The target, a tetratricopeptide repeat-containing protein from Streptomyces: MQLGRLDLAERTLRGALGQVALAEGQSFRRRGVVLANLAAIGVKRKDPEQVVAYGRQALHLAQESSSGYVVRRLQALRADFGGLAHDVRVAELDAEIDALSATHREG

The starting design, an 88-residue minibinder: PSARTILRYFLASFKLEGLAFKIIFGDDPEKIENFKKDVVKALKDLIEELKKAVKKKMGDTKEAKELIKDMKEEAKEFAKNLNKELDQ

Here is the predicted structure of the unmutated complex.
């Protein structure tokens, strides 16, 4: 794992969050996707704290906006968890994403 | 902000996201191709929403039609440049 490149990617994605925030009405869809990619950096780093920190922010936006799009991006993140899912906090995040998908459909 | 300003904020965000995506997944051609398709689709959806906003505010005037045309061309040029960057 090349930590220097992931640091650049993280700074670049934080810049992307800044650009989305400048758009009127703050697009929860775009913020959610950028946050999910920040969590994906945590997956590459095998860093459960980063996965949970950004993953929960994206999950929160999906709940507030009822956005099926952000939920689907979070489901894609789960596919890459692998052994990280043994971490209790990642396992809780995984379960919350699953519950949100079911709750969103039921209403 | 105006529709054009909103477009440019989102284009800047897509550019930064694309650069980061290449760092994270640049050795995965399938994920790169899917990202390119996702960006194109997201841009088309954004342009449709901005077109509706322009039409609601300005009607079917010459000025509205020119603005929509300019935004579509700017988005197309952006997508070409981003795809080129992702293919390097």
């Amino acid at each position: 794992m090349q930590l220097g490149r992931l640091d650049l990617a993280e700074r670049t994605l934080r810049g992307a969050l800044g650009q989305v925030a400048l758009a009127e009405g703050q697009s929860f869809r775009r913020r959610g996707v950028v946050l999910a990619n920040l969590a994906a950096i945590g997956v590459k780093r095998k860093d459960p704290e980063q996965v949970v920190a950004y993953g929960r922010q994206a999950l929160h936006l999906a709940q507030e906006s009822s956005s099926g799009y952000v939920v689907r991006r979070l489901q894609a993140l789960r596919a890459d968890f692998g052994g990280l899912a043994h971490d209790v906090r990642v396992a809780e995040l995984d379960a919350e994403i699953d519950a949100l998908s079911a709750t969103h459909r039921e209403g | 902000p105006s529709a054009r300003t909103i477009l440019r904020y989102f284009l800047a965000s897509f550019k930064l996201e694309g650069l980061a995506f290449k760092i994270i997944f640049g050795d995965d051609p399938e994920k790169i191709e899917n990202f390119k398709k996702d960006v194109v689709k997201a841009l088309k959806d954004l342009i449709e929403e901005l077109k509706k906003a322009v039409k609601k505010k300005m009607g079917d005037t010459k000025e509205a039609k020119e603005l929509i045309k300019d935004m579509k061309e700017e988005a197309k040029e952006f997508a070409k440049n981003l795809n080129k960057e992702l293919d390097q």

The site was largely helical. The binder's first helix lay along the target from R5 to A23 and also reached target R30, N37 and the A40/I41/K44 patch. On the second helix, binder K31 and D38 formed salt bridges with target D80 and R73, respectively. All structures and changes in binding described here were computed, not measured.

## Trial 1: Y9F

Checked in silico, Y9F looked like a downgrade from the starting design, which served as the first running best. Binder Y9, in the first helix, had rested against target L22 and A23. The replacement removed only a hydroxyl, but the variant could not be placed reliably on the target, so the loss went unexplained.

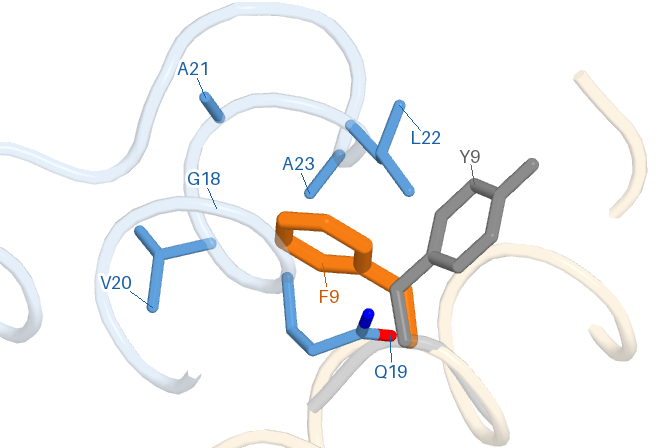
Y9F laid onto the earlier design's pose, with the old side chain in gray, the new one in orange and target residues G18 to A23 in blue. These views use one predicted model apiece and draw its polar contacts as dashes; the description keeps to bonds found in a majority of the models.

## Trial 2: A20Y

When A20Y was made, the binder was predicted to bind worse. Binder A20 had sat against target A9, T12 and L13, where the helices met. No dependable pose emerged, but a phenol ring was plausibly too large for a space that suited a methyl group.

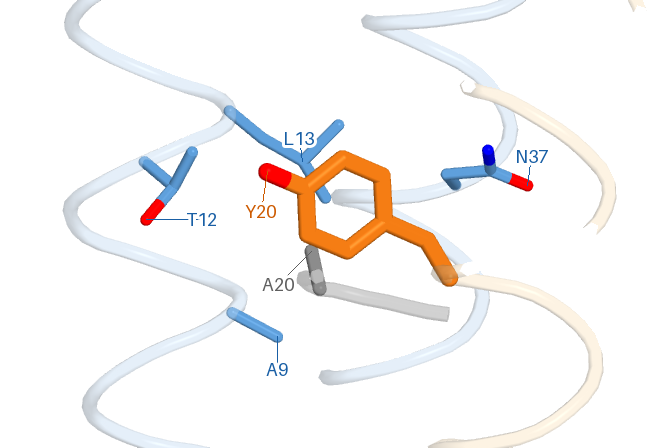
A20Y with target A9, T12, L13 and N37.

## Trial 3: Y9R

With Y9R, the binder was expected to bind about as tightly as before. The arginine gave up the tyrosine's packing against target L22 and A23 and only grazed Q19, while binder F10 lost touch with target S27. An aromatic ring therefore appeared dispensable at position 9, although Y9 was retained.

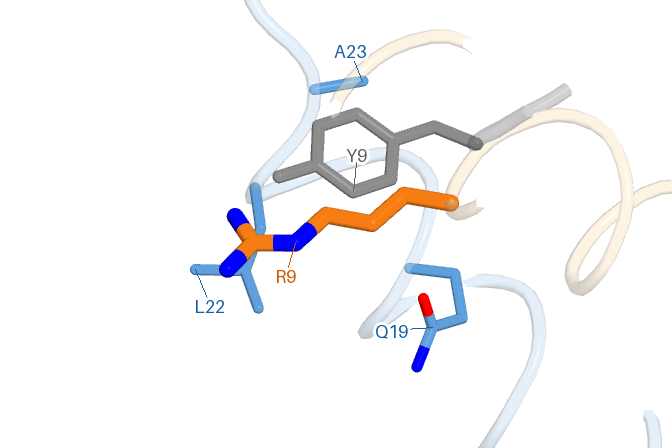
Y9R with target Q19, L22 and A23.

## Trial 4: Y9I/I23F/I24F

Y9I/I23F/I24F seemed to hurt predicted binding. Near the end of the first helix, binder I23 had fitted against target R5, L8 and A9, and binder I24 against target A9, I41 and K44. Larger, rigid rings may have crowded these surfaces. However, the variant's pose was uncertain, and the loss could not be assigned to any one replacement.

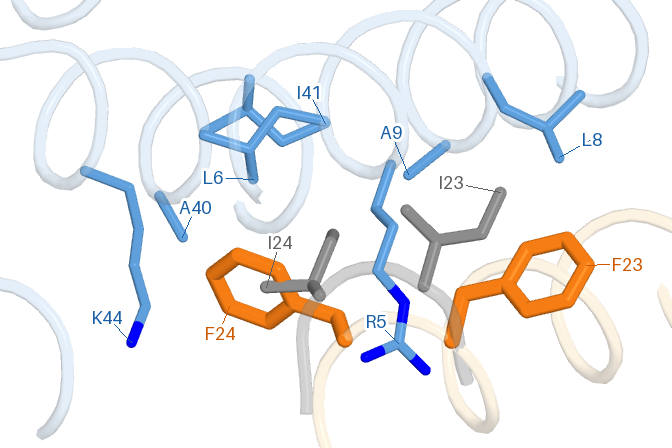
I23F and I24F with target R5, L8, A9, I41 and K44.

## Trial 5: A12Y

After A12Y, computed binding stayed about level, and the replacement was not kept. The tyrosine touched target Q19, as the alanine had, while neighbouring binder S13 lost its hydrogen bond to the backbone of target A16. This first-helix position apparently had room for a large side chain but offered it no new partner.

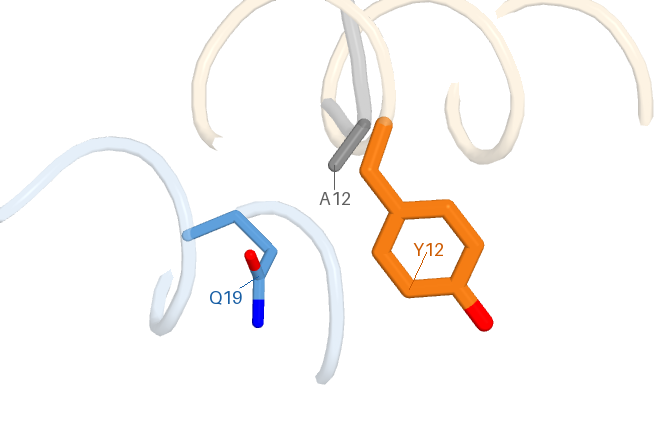
A12Y with target Q19.

## Trial 6: L16K

With L16K installed, the design was modelled as a roughly equivalent binder. Binder L16, midway along the first helix, had covered target T12, G15 and A16. Lysine, whose long stem can substitute for an aliphatic side chain, still lay against T12 and A16 and added a hydrogen bond to Q19.

Binder E17 gained contact with target V34, but binder F10, A12 and S13 lost interactions with target S27, Q19 and A16, respectively. The changes may have cancelled, and the starting design remained the running best.

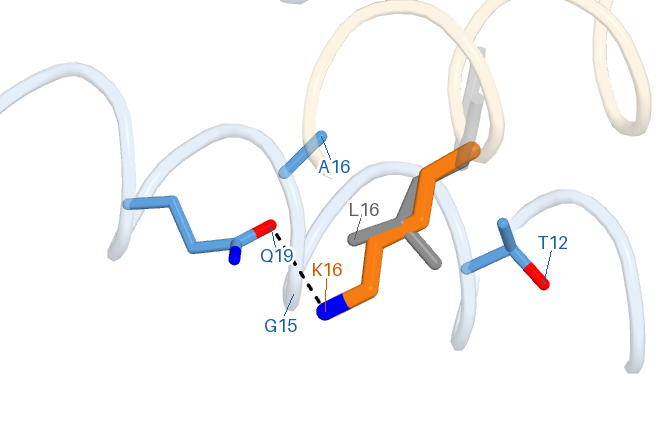
L16K with target T12, G15, A16 and Q19.

## Trial 7: A42Q

In silico, A42Q looked like a large upgrade, and it was carried forward. Binder A42, in the second helix, had made no consistent contact with the target. Glutamine reached far enough to hydrogen-bond with target R30 and lie against Y69.

Binder S13 also switched its hydrogen bond from target A16 to R30, binder F35 met target R73, and the backbone of binder K41 bonded to target Y69. A neutral amide can accept a hydrogen bond from arginine, and here it probably helped seat both helices around R30.

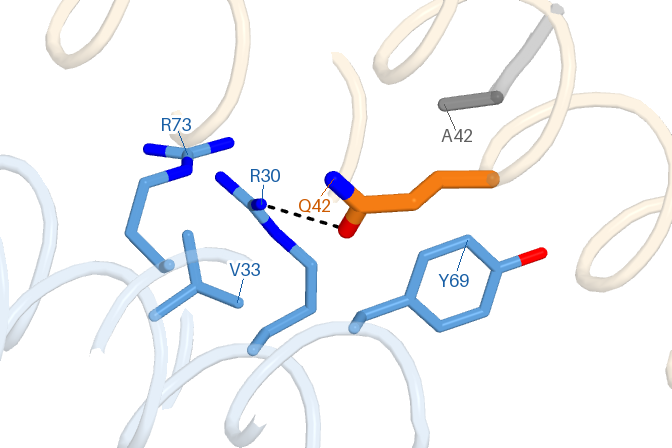
A42Q with target R30, V33, Y69 and R73.

## Trial 8: F14Y

When F14Y was added to the new running best, the binder was predicted to bind far worse. Either ring at this first-helix position lay against target R30, and the only contact lost was between binder D45 and target Y69. The added hydroxyl may have been poorly accommodated, but the contacts did not account for so large a drop.

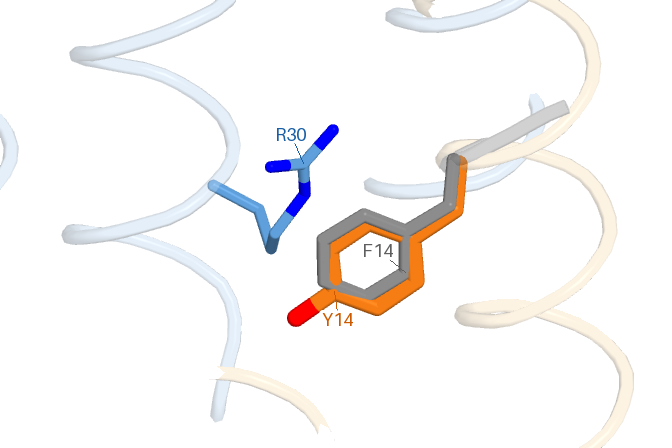
F14Y with target R30.

## Trial 9: F10M/A12R/K41E

With F10M/A12R/K41E, the binder was expected to bind more tightly, and all three replacements joined the running best. Binder M10 preserved the phenylalanine's contacts with target A23, Q26 and R30, and binder R12 still touched target Q19.

On the second helix, K41 had held a positive charge near target R72. Glutamate turned that pairing into a salt bridge while keeping the contacts with target Y69. Elsewhere, the backbone of binder S13 gained a hydrogen bond to target R30, and binder D38 parted from target Y69. The charge reversal was a plausible source of the gain, but it was not tested alone.

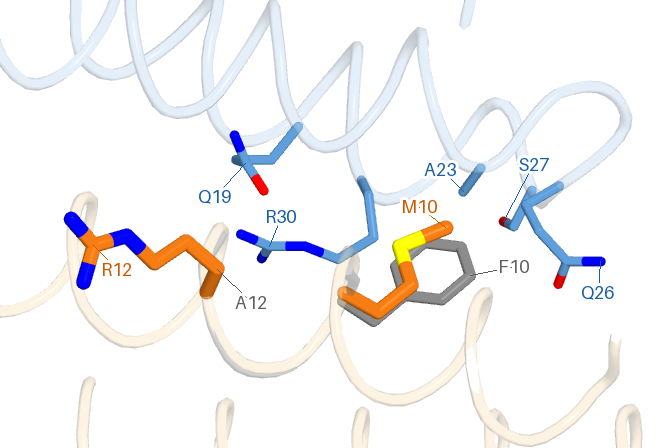
F10M and A12R with target Q19, A23, Q26, S27 and R30.

## Trial 10: F14W

F14W seemed to weaken modelled binding and was dropped. The tryptophan still lay against target R30, but binder Q42 lost its hydrogen bond to that arginine. Together with F14Y, this suggested that the space beside R30 suited phenylalanine and tolerated little extra bulk or polarity.

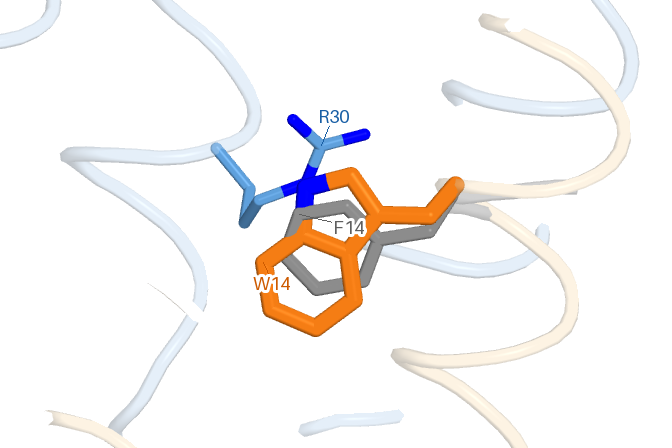
F14W with target R30.

## Trial 11: S13L

After S13L, predicted binding fell sharply, so serine was retained. Binder S13 had hydrogen-bonded to target R30 through both side chain and backbone. Leucine touched target A16, Q19 and R30 but made neither bond.

Binder Y9 gained contacts with target Q19 and V20, whereas binder R12, L16 and E17 lost theirs with target Q19, G15 and N37, respectively. Added hydrophobic surface apparently could not replace a small polar partner for R30.

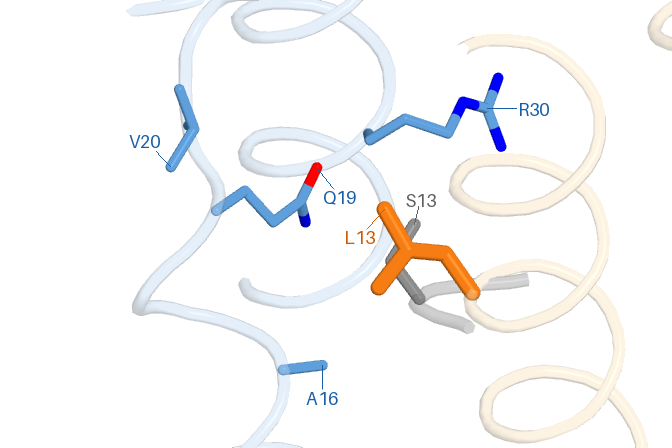
S13L with target A16, Q19, V20 and R30.

## Trial 12: F25H

With F25H in place, the design was computed to be a comparable binder, and the running best was unchanged. Binder F25, at the end of the first helix, had leaned on target A40 and K44. The smaller, more polar histidine only brushed these residues and D80, and binder D45 lost its packing against target Y69. Close packing at position 25 thus seemed to contribute little.

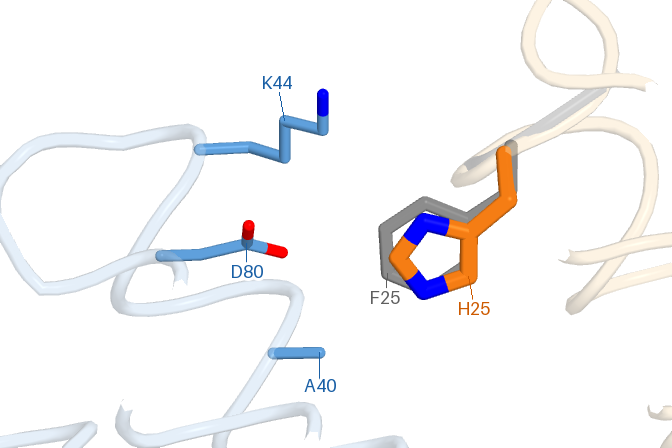
F25H with target A40, K44 and D80.

## Trial 13: Y9F/E41K/Q42A

Checked in silico, Y9F/E41K/Q42A looked like a large downgrade. Binder F9 kept the contacts with target L22 and A23, but K41 lost the salt bridge to target R72, and A42 scarcely reached target R30 or Y69. Binder S13 returned from target R30 to the A16 backbone, and binder E17 lost its salt bridge to target R73.

A new salt bridge between binder D45 and target R29 did not rescue the variant. The result agreed with an important role for Q42, although the replacements were not separated here.

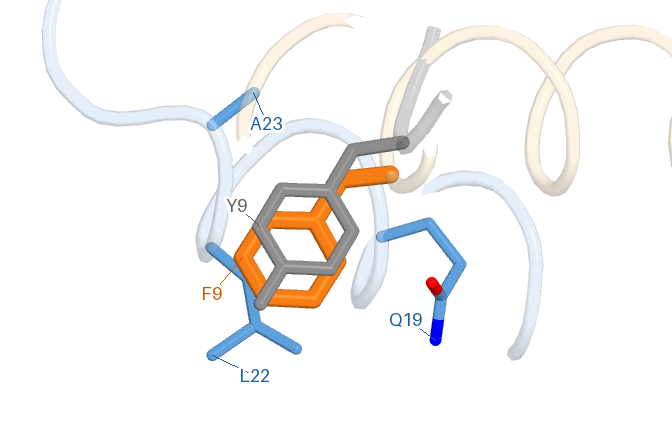
Y9F with target Q19, L22 and A23.

## Trial 14: F14Y/A20L/L50V

When F14Y/A20L/L50V was introduced, the binder was predicted to bind far worse. No trustworthy pose was obtained. F14Y had already caused a large predicted loss alone, and leucine at binder position 20 may have crowded target A9, T12 and L13, as proposed for tyrosine. Binder L50, in the second helix, had no stable target contact, and the effect of shortening it remained unknown.

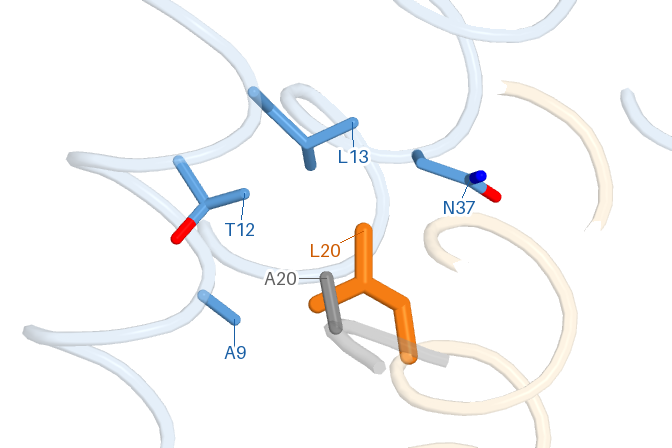
A20L with target A9, T12, L13 and N37.

## Trial 15: I6A

I6A seemed to matter little for predicted binding and was not kept. Early in the first helix, isoleucine and alanine alike only skimmed target A23 and Q26. Binder P1 and M10 gained contacts with target A23 and V20, respectively, without evident benefit. The branched side chain had apparently added little.

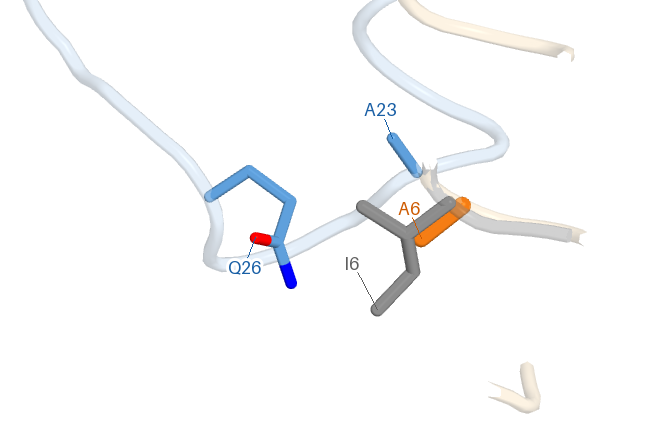
I6A with target A23 and Q26.

## Trial 16: I6N

After I6N, computed binding went up, and the variant became the running best. Where isoleucine had hardly engaged the target, asparagine settled against target loop residue E24 and hydrogen-bonded to its backbone. Loops often leave backbone groups free to pair with an amide. Since alanine had made little difference, the gain probably came from this new interaction and not from removing isoleucine.

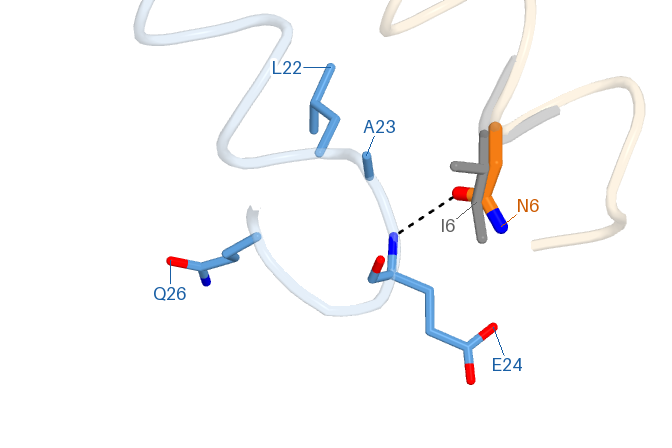
I6N with target L22, A23, E24 and Q26.

## Trial 17: L16R/K31R/Q42R

With L16R/K31R/Q42R, the binder was expected to bind far less tightly. Binder R16 kept the leucine's packing and added hydrogen bonds to target G15 and Q19, and binder R31 preserved the salt bridge to target D80. Binder R42 bonded to target Y69, but the glutamine's bond to target R30 was gone, as was that between binder N6 and target E24.

A positive charge near R30 may have been unfavorable, although Q42R was not isolated. New hydrogen bonds did not ensure a better prediction.

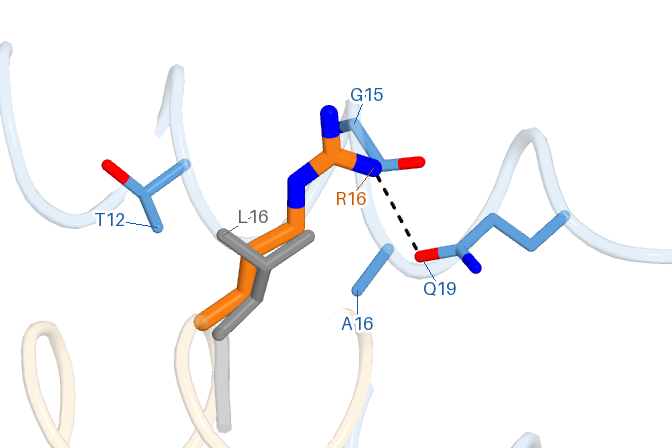
L16R with target T12, G15, A16 and Q19.

## Trial 18: F14D/F25R/E41V

With F14D/F25R/E41V installed, the design was modelled as a far inferior binder. Its placement was unresolved, leaving only the earlier contacts as a guide. F14D removed the ring beside target R30, F25R introduced a positive charge at a position facing target K44, and E41V removed a carboxylate paired with target R72. Any of these could have contributed.

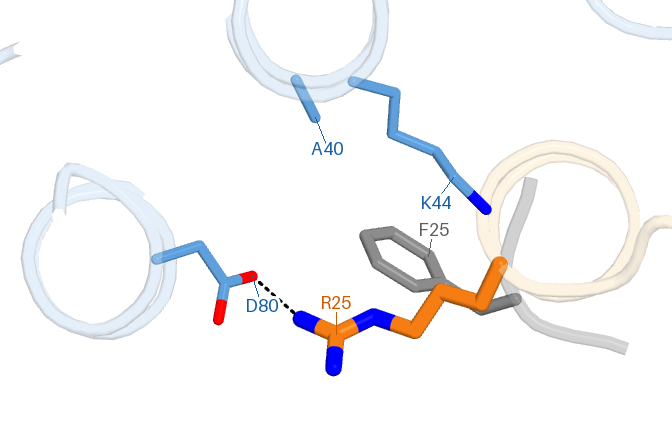
F25R with target A40, K44 and D80.

## Final design and target preferences

The best design overall came from trial 16. It carried I6N/F10M/A12R/K41E/A42Q and was predicted to bind far better than the start, with a confidently modelled interface.

Its sequence: PSARTNLRYMLRSFKLEGLAFKIIFGDDPEKIENFKKDVVEQLKDLIEELKKAVKKKMGDTKEAKELIKDMKEEAKEFAKNLNKELDQ

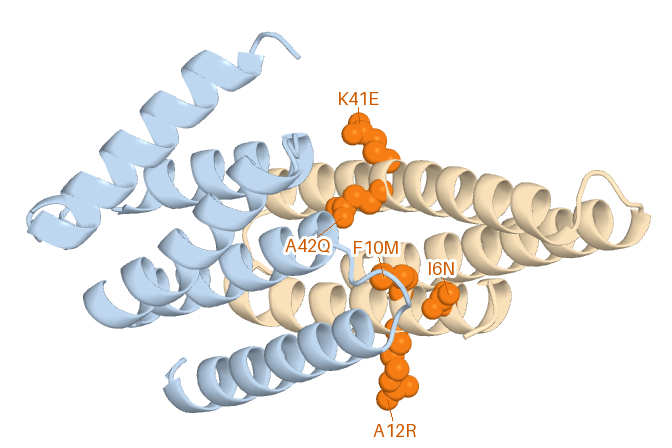
The final complex, with the target in pale blue, the binder in pale orange and the side chains that differ from the start as orange spheres.

The predictions favored a binder organized around target R30, with a small polar S13, an acidic E17, a neutral amide at Q42 and phenylalanine at position 14. Along the target's first helix, the best design kept a small A20 among aliphatic L16, I23 and I24. An amide at binder position 6 was favored for reaching the backbone of target E24. Acidic binder residues D38, E41 and E49 complemented target R73, R72 and R29, although their individual contributions were not established.

Binder positions 12, 16 and 25 tolerated the single replacements tried, while position 9 gave mixed results. The predictions argued against larger or more polar rings at position 14, leucine at 13, bulk at 20, and combinations that removed the Q42 amide from target R30.